Side-chain changes in a minibinder against a phage tail protein

The target is a phage tail protein, or possibly one domain of it. The site is mostly helical, with a surface of methionine, leucine, alanine and phenylalanine side chains alongside polar and charged groups.

Target sequence: MARKVKDIEIQSGRDQGKKFRITEMPVLQADRWAMRAIFALTKAGVNIQGVDPKAGMLEMAKVASSALSGLDTEEGIGLLDELLECVKIIPGGGEPREPEWDDDLEDFKSLFILRKEALMLHLDFLAAGSSPDSND

Starting binder, 89 residues: DELLEFAREELKNKGEEVLEEVKDSPGYEEILEFSKVYLKEAEELAELVAKLIKKGSIRAYIQVLVAVTVYKLVFKIRVKEIIEEKKNQ

The binder lays its third helix along the site, with further contacts from helices 1 and 2. All structures here are computed rather than measured, so read every effect on binding as a prediction. Each round makes one change to the parent sequence, meaning the best design so far.

Round 1. Computed against the starting sequence, I58E is negative for binding. Binder Ile58, in helix 3, rests against target Thr73 and Ile77. The glutamate variant cannot be placed reliably on the target, so lost nonpolar packing is only a possible explanation. The parent stands.

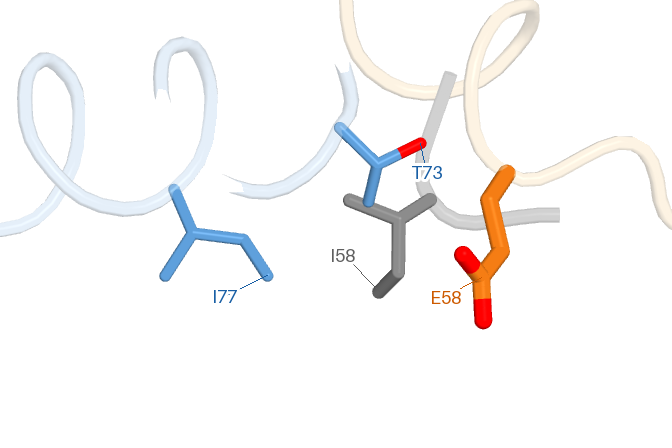
I58E laid onto the parent's pose near target Thr73 and Ile77, with the old side chain gray, the new one orange and target residues blue. The close-ups each come from a single predicted structure, whose polar contacts are dashed; only those that persist from model to model count as bonds in the text.

Round 2. After V66L, the predicted affinity for the target is lower. Binder Val66, in helix 3, fits against target Ala64 and Leu68. Leucine may be too long for that space, although the variant gives no dependable pose in which to check. Valine stays.

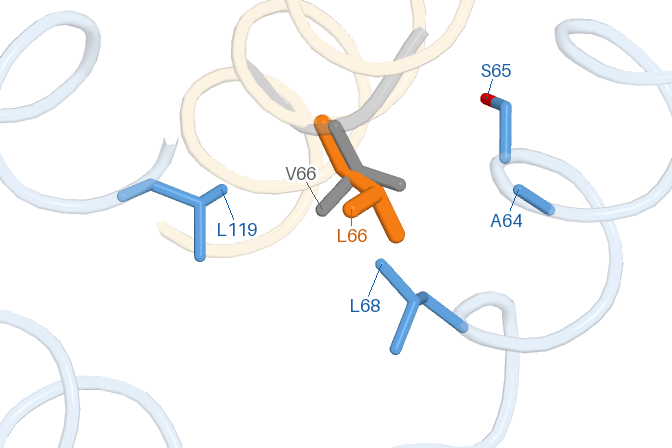
V66L laid onto the parent's pose, with target Ala64, Ser65, Leu68 and Leu119.

Round 3. For the K72E variant, the result is a large gain in predicted binding. Binder Lys72, in helix 3, holds its positive charge close to target Lys116. Glutamate keeps the packing and forms a salt bridge, which likely turns repulsion into attraction. Among other shifts, binder Glu17 pairs with target Lys6. K72E joins the parent sequence.

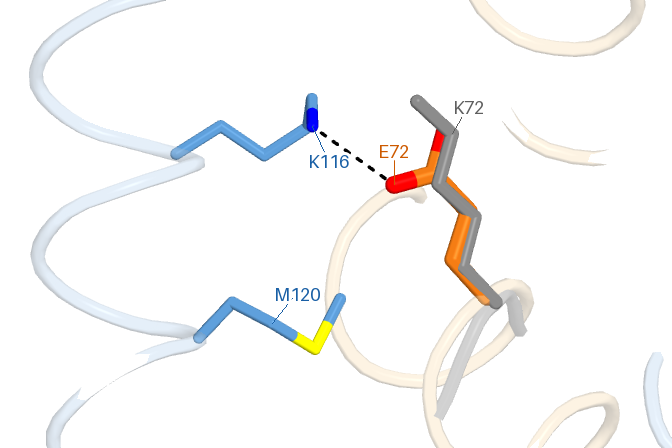
K72E with target Lys116 and Met120.

Round 4. With F6E, the binder is predicted to hold the target more loosely. Binder Phe6, in helix 1, covers target Lys109, Phe112 and Ile113. Glutamate reaches only Lys109, forming a salt bridge as binder Glu2 loses its own to that lysine. Hydrophobic contact is apparently given up just to move an ion pair. Phenylalanine is kept.

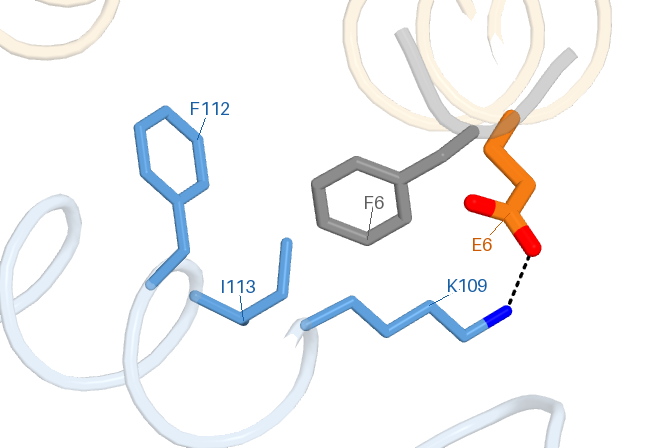
F6E with target Lys109, Phe112 and Ile113.

Round 5. E72Y is expected to leave the binder attached less tightly. Tyrosine lies against target Met120 and gives up both the packing and the salt bridge that glutamate makes with target Lys116. The new contact seems a poor trade, and the parent is unchanged.

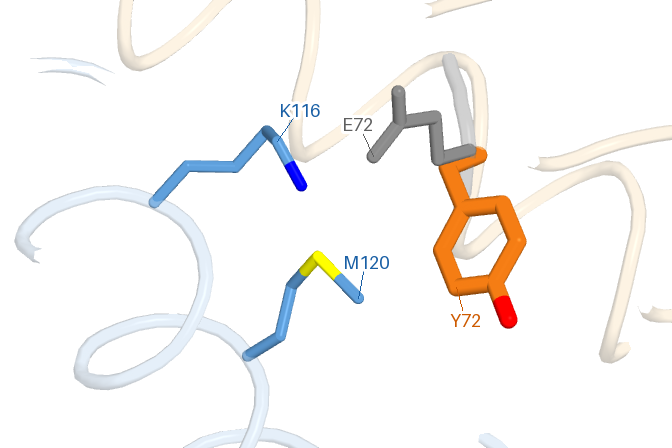
E72Y with target Lys116 and Met120.

Round 6. Computed against the parent, E72H is negative for binding. Histidine only grazes target Met120. Usually neutral, it offers no counter-charge to target Lys116, which plausibly explains the loss. Binder Glu72 remains.

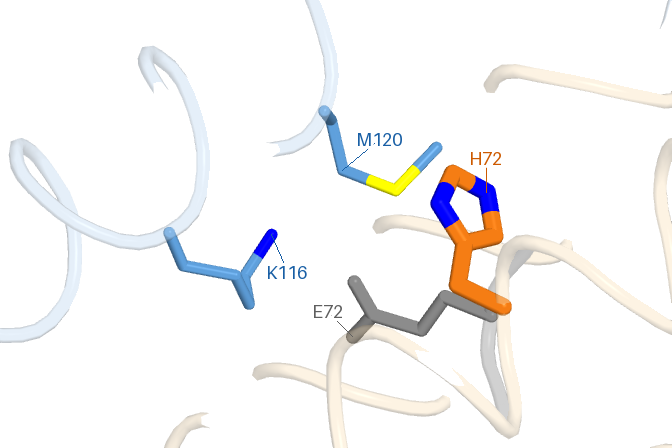
E72H with target Lys116 and Met120.

Round 7. After Q63L, the modelled affinity is far lower. Binder Gln63, in helix 3, hydrogen bonds with target Ser65, using backbone groups on both partners. Leucine touches target Ala64, Ser65 and Leu68 but loses those bonds, and the salt bridge from binder Glu44 to target Lys62 also goes. Wider packing apparently cannot replace directional polar contacts, so glutamine stays.

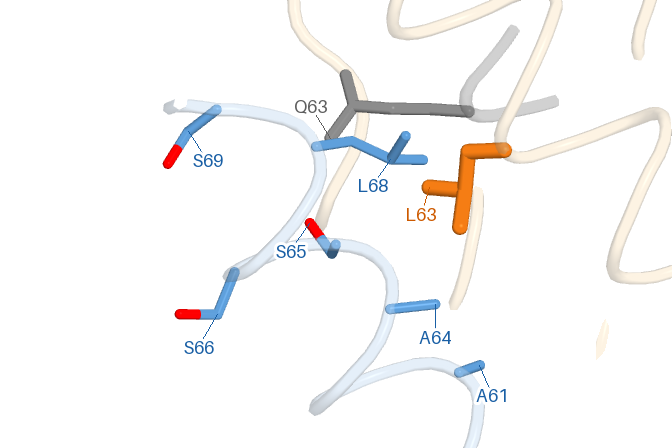
Q63L with target Ala64, Ser65, Leu68 and their neighbours.

Round 8. For V74L, predicted binding is about level with the parent. At this helix 3 position, both valine and leucine meet target Met57 and Met60. Methionines are flexible, which may let them accommodate the extra carbon. The change is not carried forward.

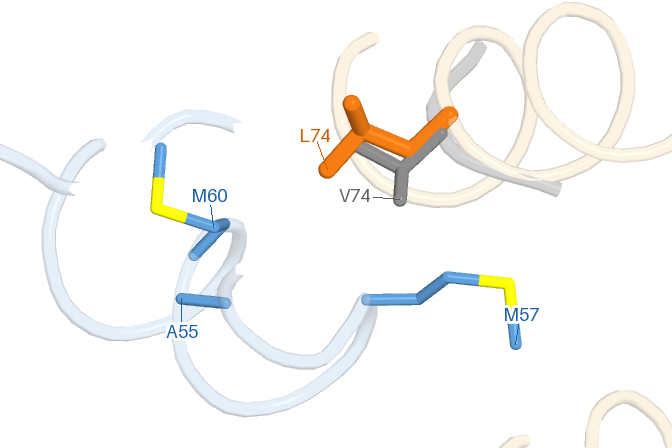
V74L with target Ala55, Met57 and Met60.

Round 9. With K80V, the binder is predicted to bind much as the parent does. Binder Lys80, late in helix 3, only brushes target Ala127, while valine sits more fully against it. This peripheral contact seems too small to matter, and lysine is retained.

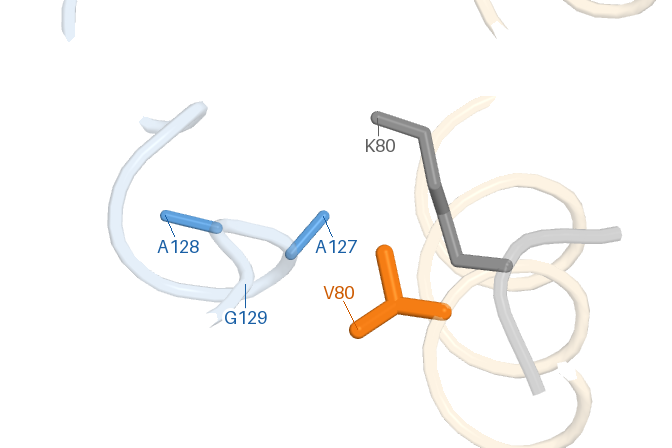
K80V with target Ala127, Ala128 and Gly129.

Round 10. E72F is expected to leave binding far weaker. Like tyrosine, phenylalanine settles on target Met120 and forfeits the salt bridge to target Lys116. Binder Glu44 also loses its pairing with target Lys62, which may help explain the steeper fall. The parent keeps glutamate.

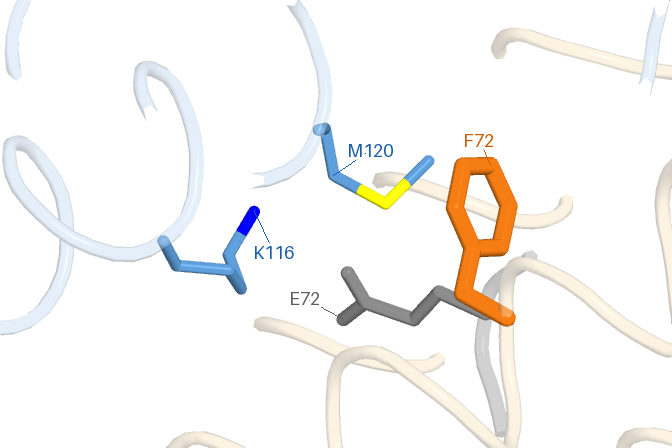
E72F with target Lys116 and Met120.

Round 11. Computed against the parent, L52M is essentially flat for binding. Binder Leu52, in helix 2, scarcely reaches target Ser65, and methionine makes no consistent contact with the target. There seems little to lose here, and the change is set aside.

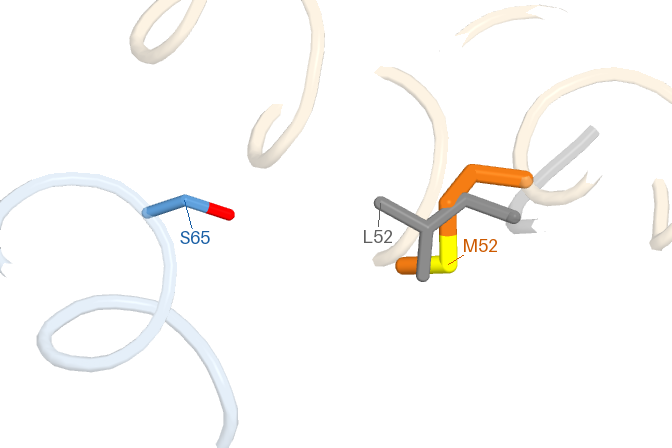
L52M with target Ser65.

Round 12. After F6Y, the predicted affinity is lower. Tyrosine keeps the contact with target Lys109 but leaves target Phe112 and Ile113, perhaps because its hydroxyl suits that nonpolar patch poorly. New contacts elsewhere, including binder Leu3 on target Phe112, do not appear to compensate. Binder Phe6 stays.

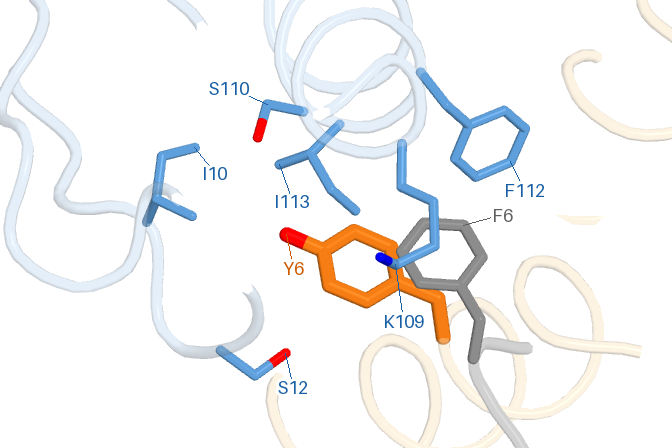
F6Y with target Lys109, Phe112, Ile113 and nearby residues.

Round 13. For E81L, the modelled result is near parity with the parent. Binder Glu81, toward the end of helix 3, forms a salt bridge with target Lys54, whereas leucine finds no lasting partner. An ion pair to a loop at the rim may be worth little, since water competes for both charges. The parent stands.

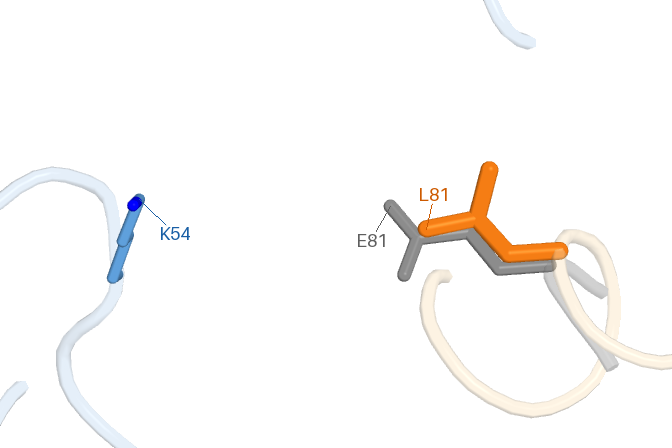
E81L with target Lys54.

Round 14. With I58E on the current parent, the binder is predicted to hold the target more tightly. Binder Ile58 now touches only target Ile77. Glutamate lies against target Thr73 instead, and binder Ile62 picks up both of those residues, so local repacking may explain the gain. The same change loses in round 1, before K72E is present, which shows that an outcome can depend on the rest of the sequence. I58E is carried forward.

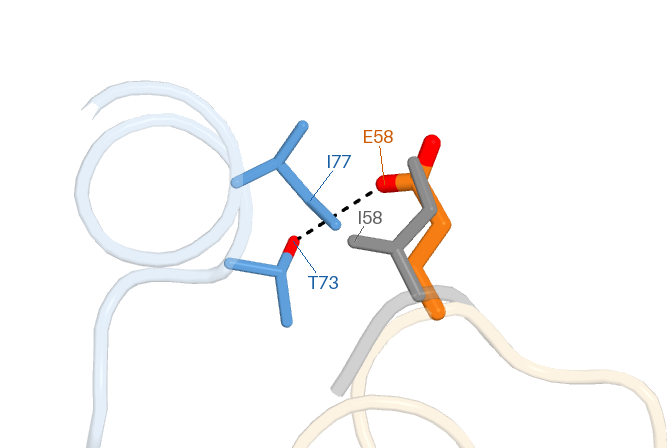
I58E with target Thr73 and Ile77.

Round 15. F34W is expected to leave the binder bound less tightly. At this helix 2 position, either ring rests on target Met57. Tryptophan adds bulk without finding another partner, but the contacts do not clearly explain the loss. Phenylalanine remains.

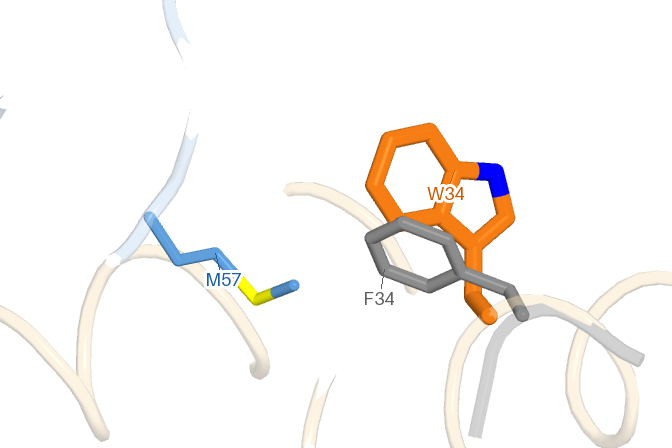
F34W with target Met57.

Round 16. Computed against the current parent, V66L is negative for binding. Leucine keeps valine's contact with target Ala64 but loses target Leu68. Together with round 2, this suggests that the shorter, beta-branched side chain matches the surface better. Binder Val66 is kept.

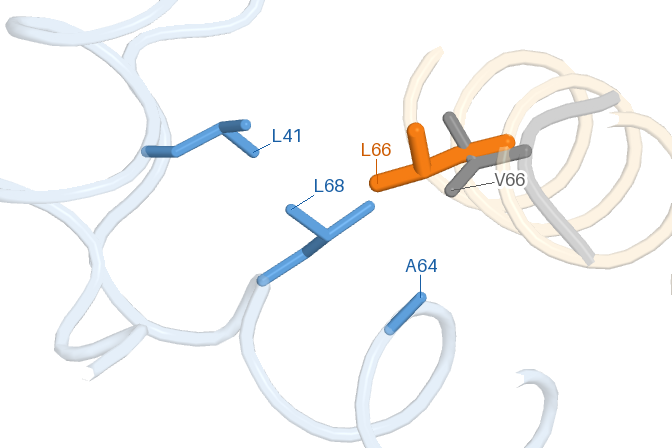
V66L with target Leu41, Ala64 and Leu68.

Round 17. After T69V, the predicted affinity is about the same. Binder Thr69, in helix 3, sits against target Leu119 and Met120. The similarly shaped valine keeps both and adds target Lys116, suggesting that the hydroxyl is dispensable. The parent keeps threonine.

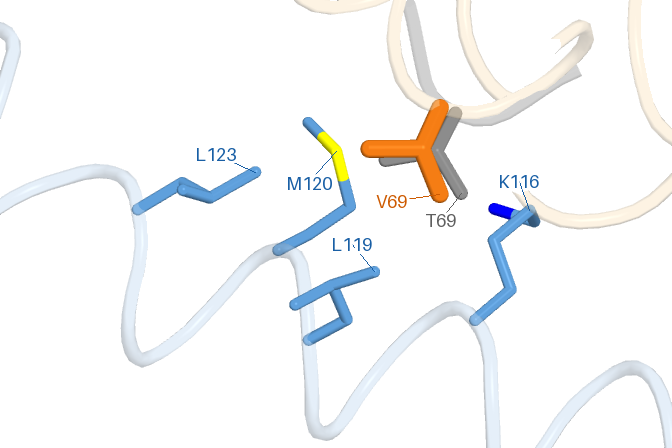
T69V with target Lys116, Leu119, Met120 and Leu123.

Round 18. For V64A, the result is a gain in predicted binding over the parent. Binder Val64, in helix 3, contacts target Phe112, and alanine still does. Binder Ile53 now reaches target Phe108 and Phe112, and binder Leu3 meets target Lys109, although some packing is lost elsewhere. The smaller side chain may let helices 1 and 2 settle closer to the target. V64A is kept.

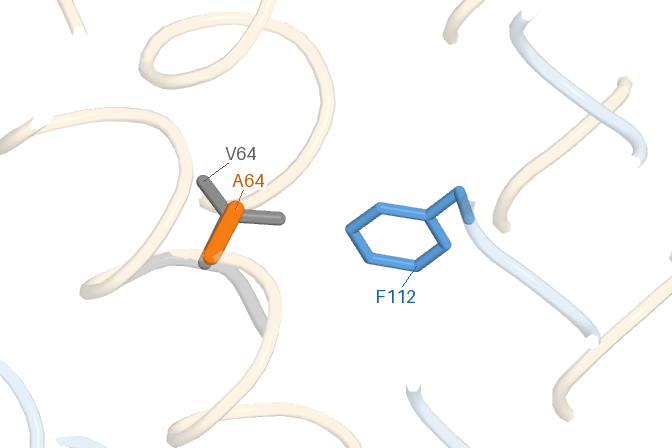
V64A with target Phe112.

The best design of the series carries I58E, V64A and K72E, and its predicted binding is far better than that of the starting sequence.

Final sequence: DELLEFAREELKNKGEEVLEEVKDSPGYEEILEFSKVYLKEAEELAELVAKLIKKGSERAYIQALVAVTVYELVFKIRVKEIIEEKKNQ

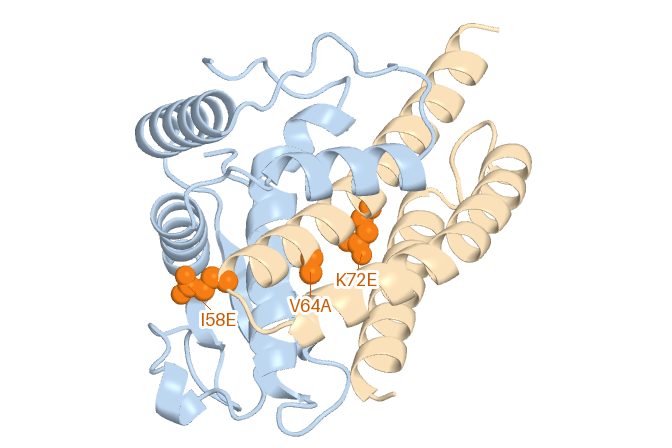
The final complex, with the target pale blue, the binder pale orange and the side chains from I58E, V64A and K72E as orange spheres.

Against this target, the predictions favor a central helix with closely fitted nonpolar side chains and a few well-placed polar ones. The clearest preferences are glutamate at binder position 72, opposite target Lys116, and glutamine at binder position 63, hydrogen bonded to target Ser65. Lysine, histidine, tyrosine and phenylalanine all fare worse at the first, as does leucine at the second.

For packing, the models favor binder Phe6 over target Phe112 and Ile113, a small Ala64 on the binder beside target Phe112, binder Val66 against target Ala64 and Leu68, and binder Phe34 on target Met57. They argue against adding polarity at binder position 6 or bulk at 34, 64 and 66. Glutamate at binder position 58 is favored only in the sequence that already has Glu72. Binder positions 52, 69, 74, 80 and 81 accept the changes tried with little predicted effect, while binder Tyr61, Leu65, Val70 and Tyr71 line the modelled interface but remain untested.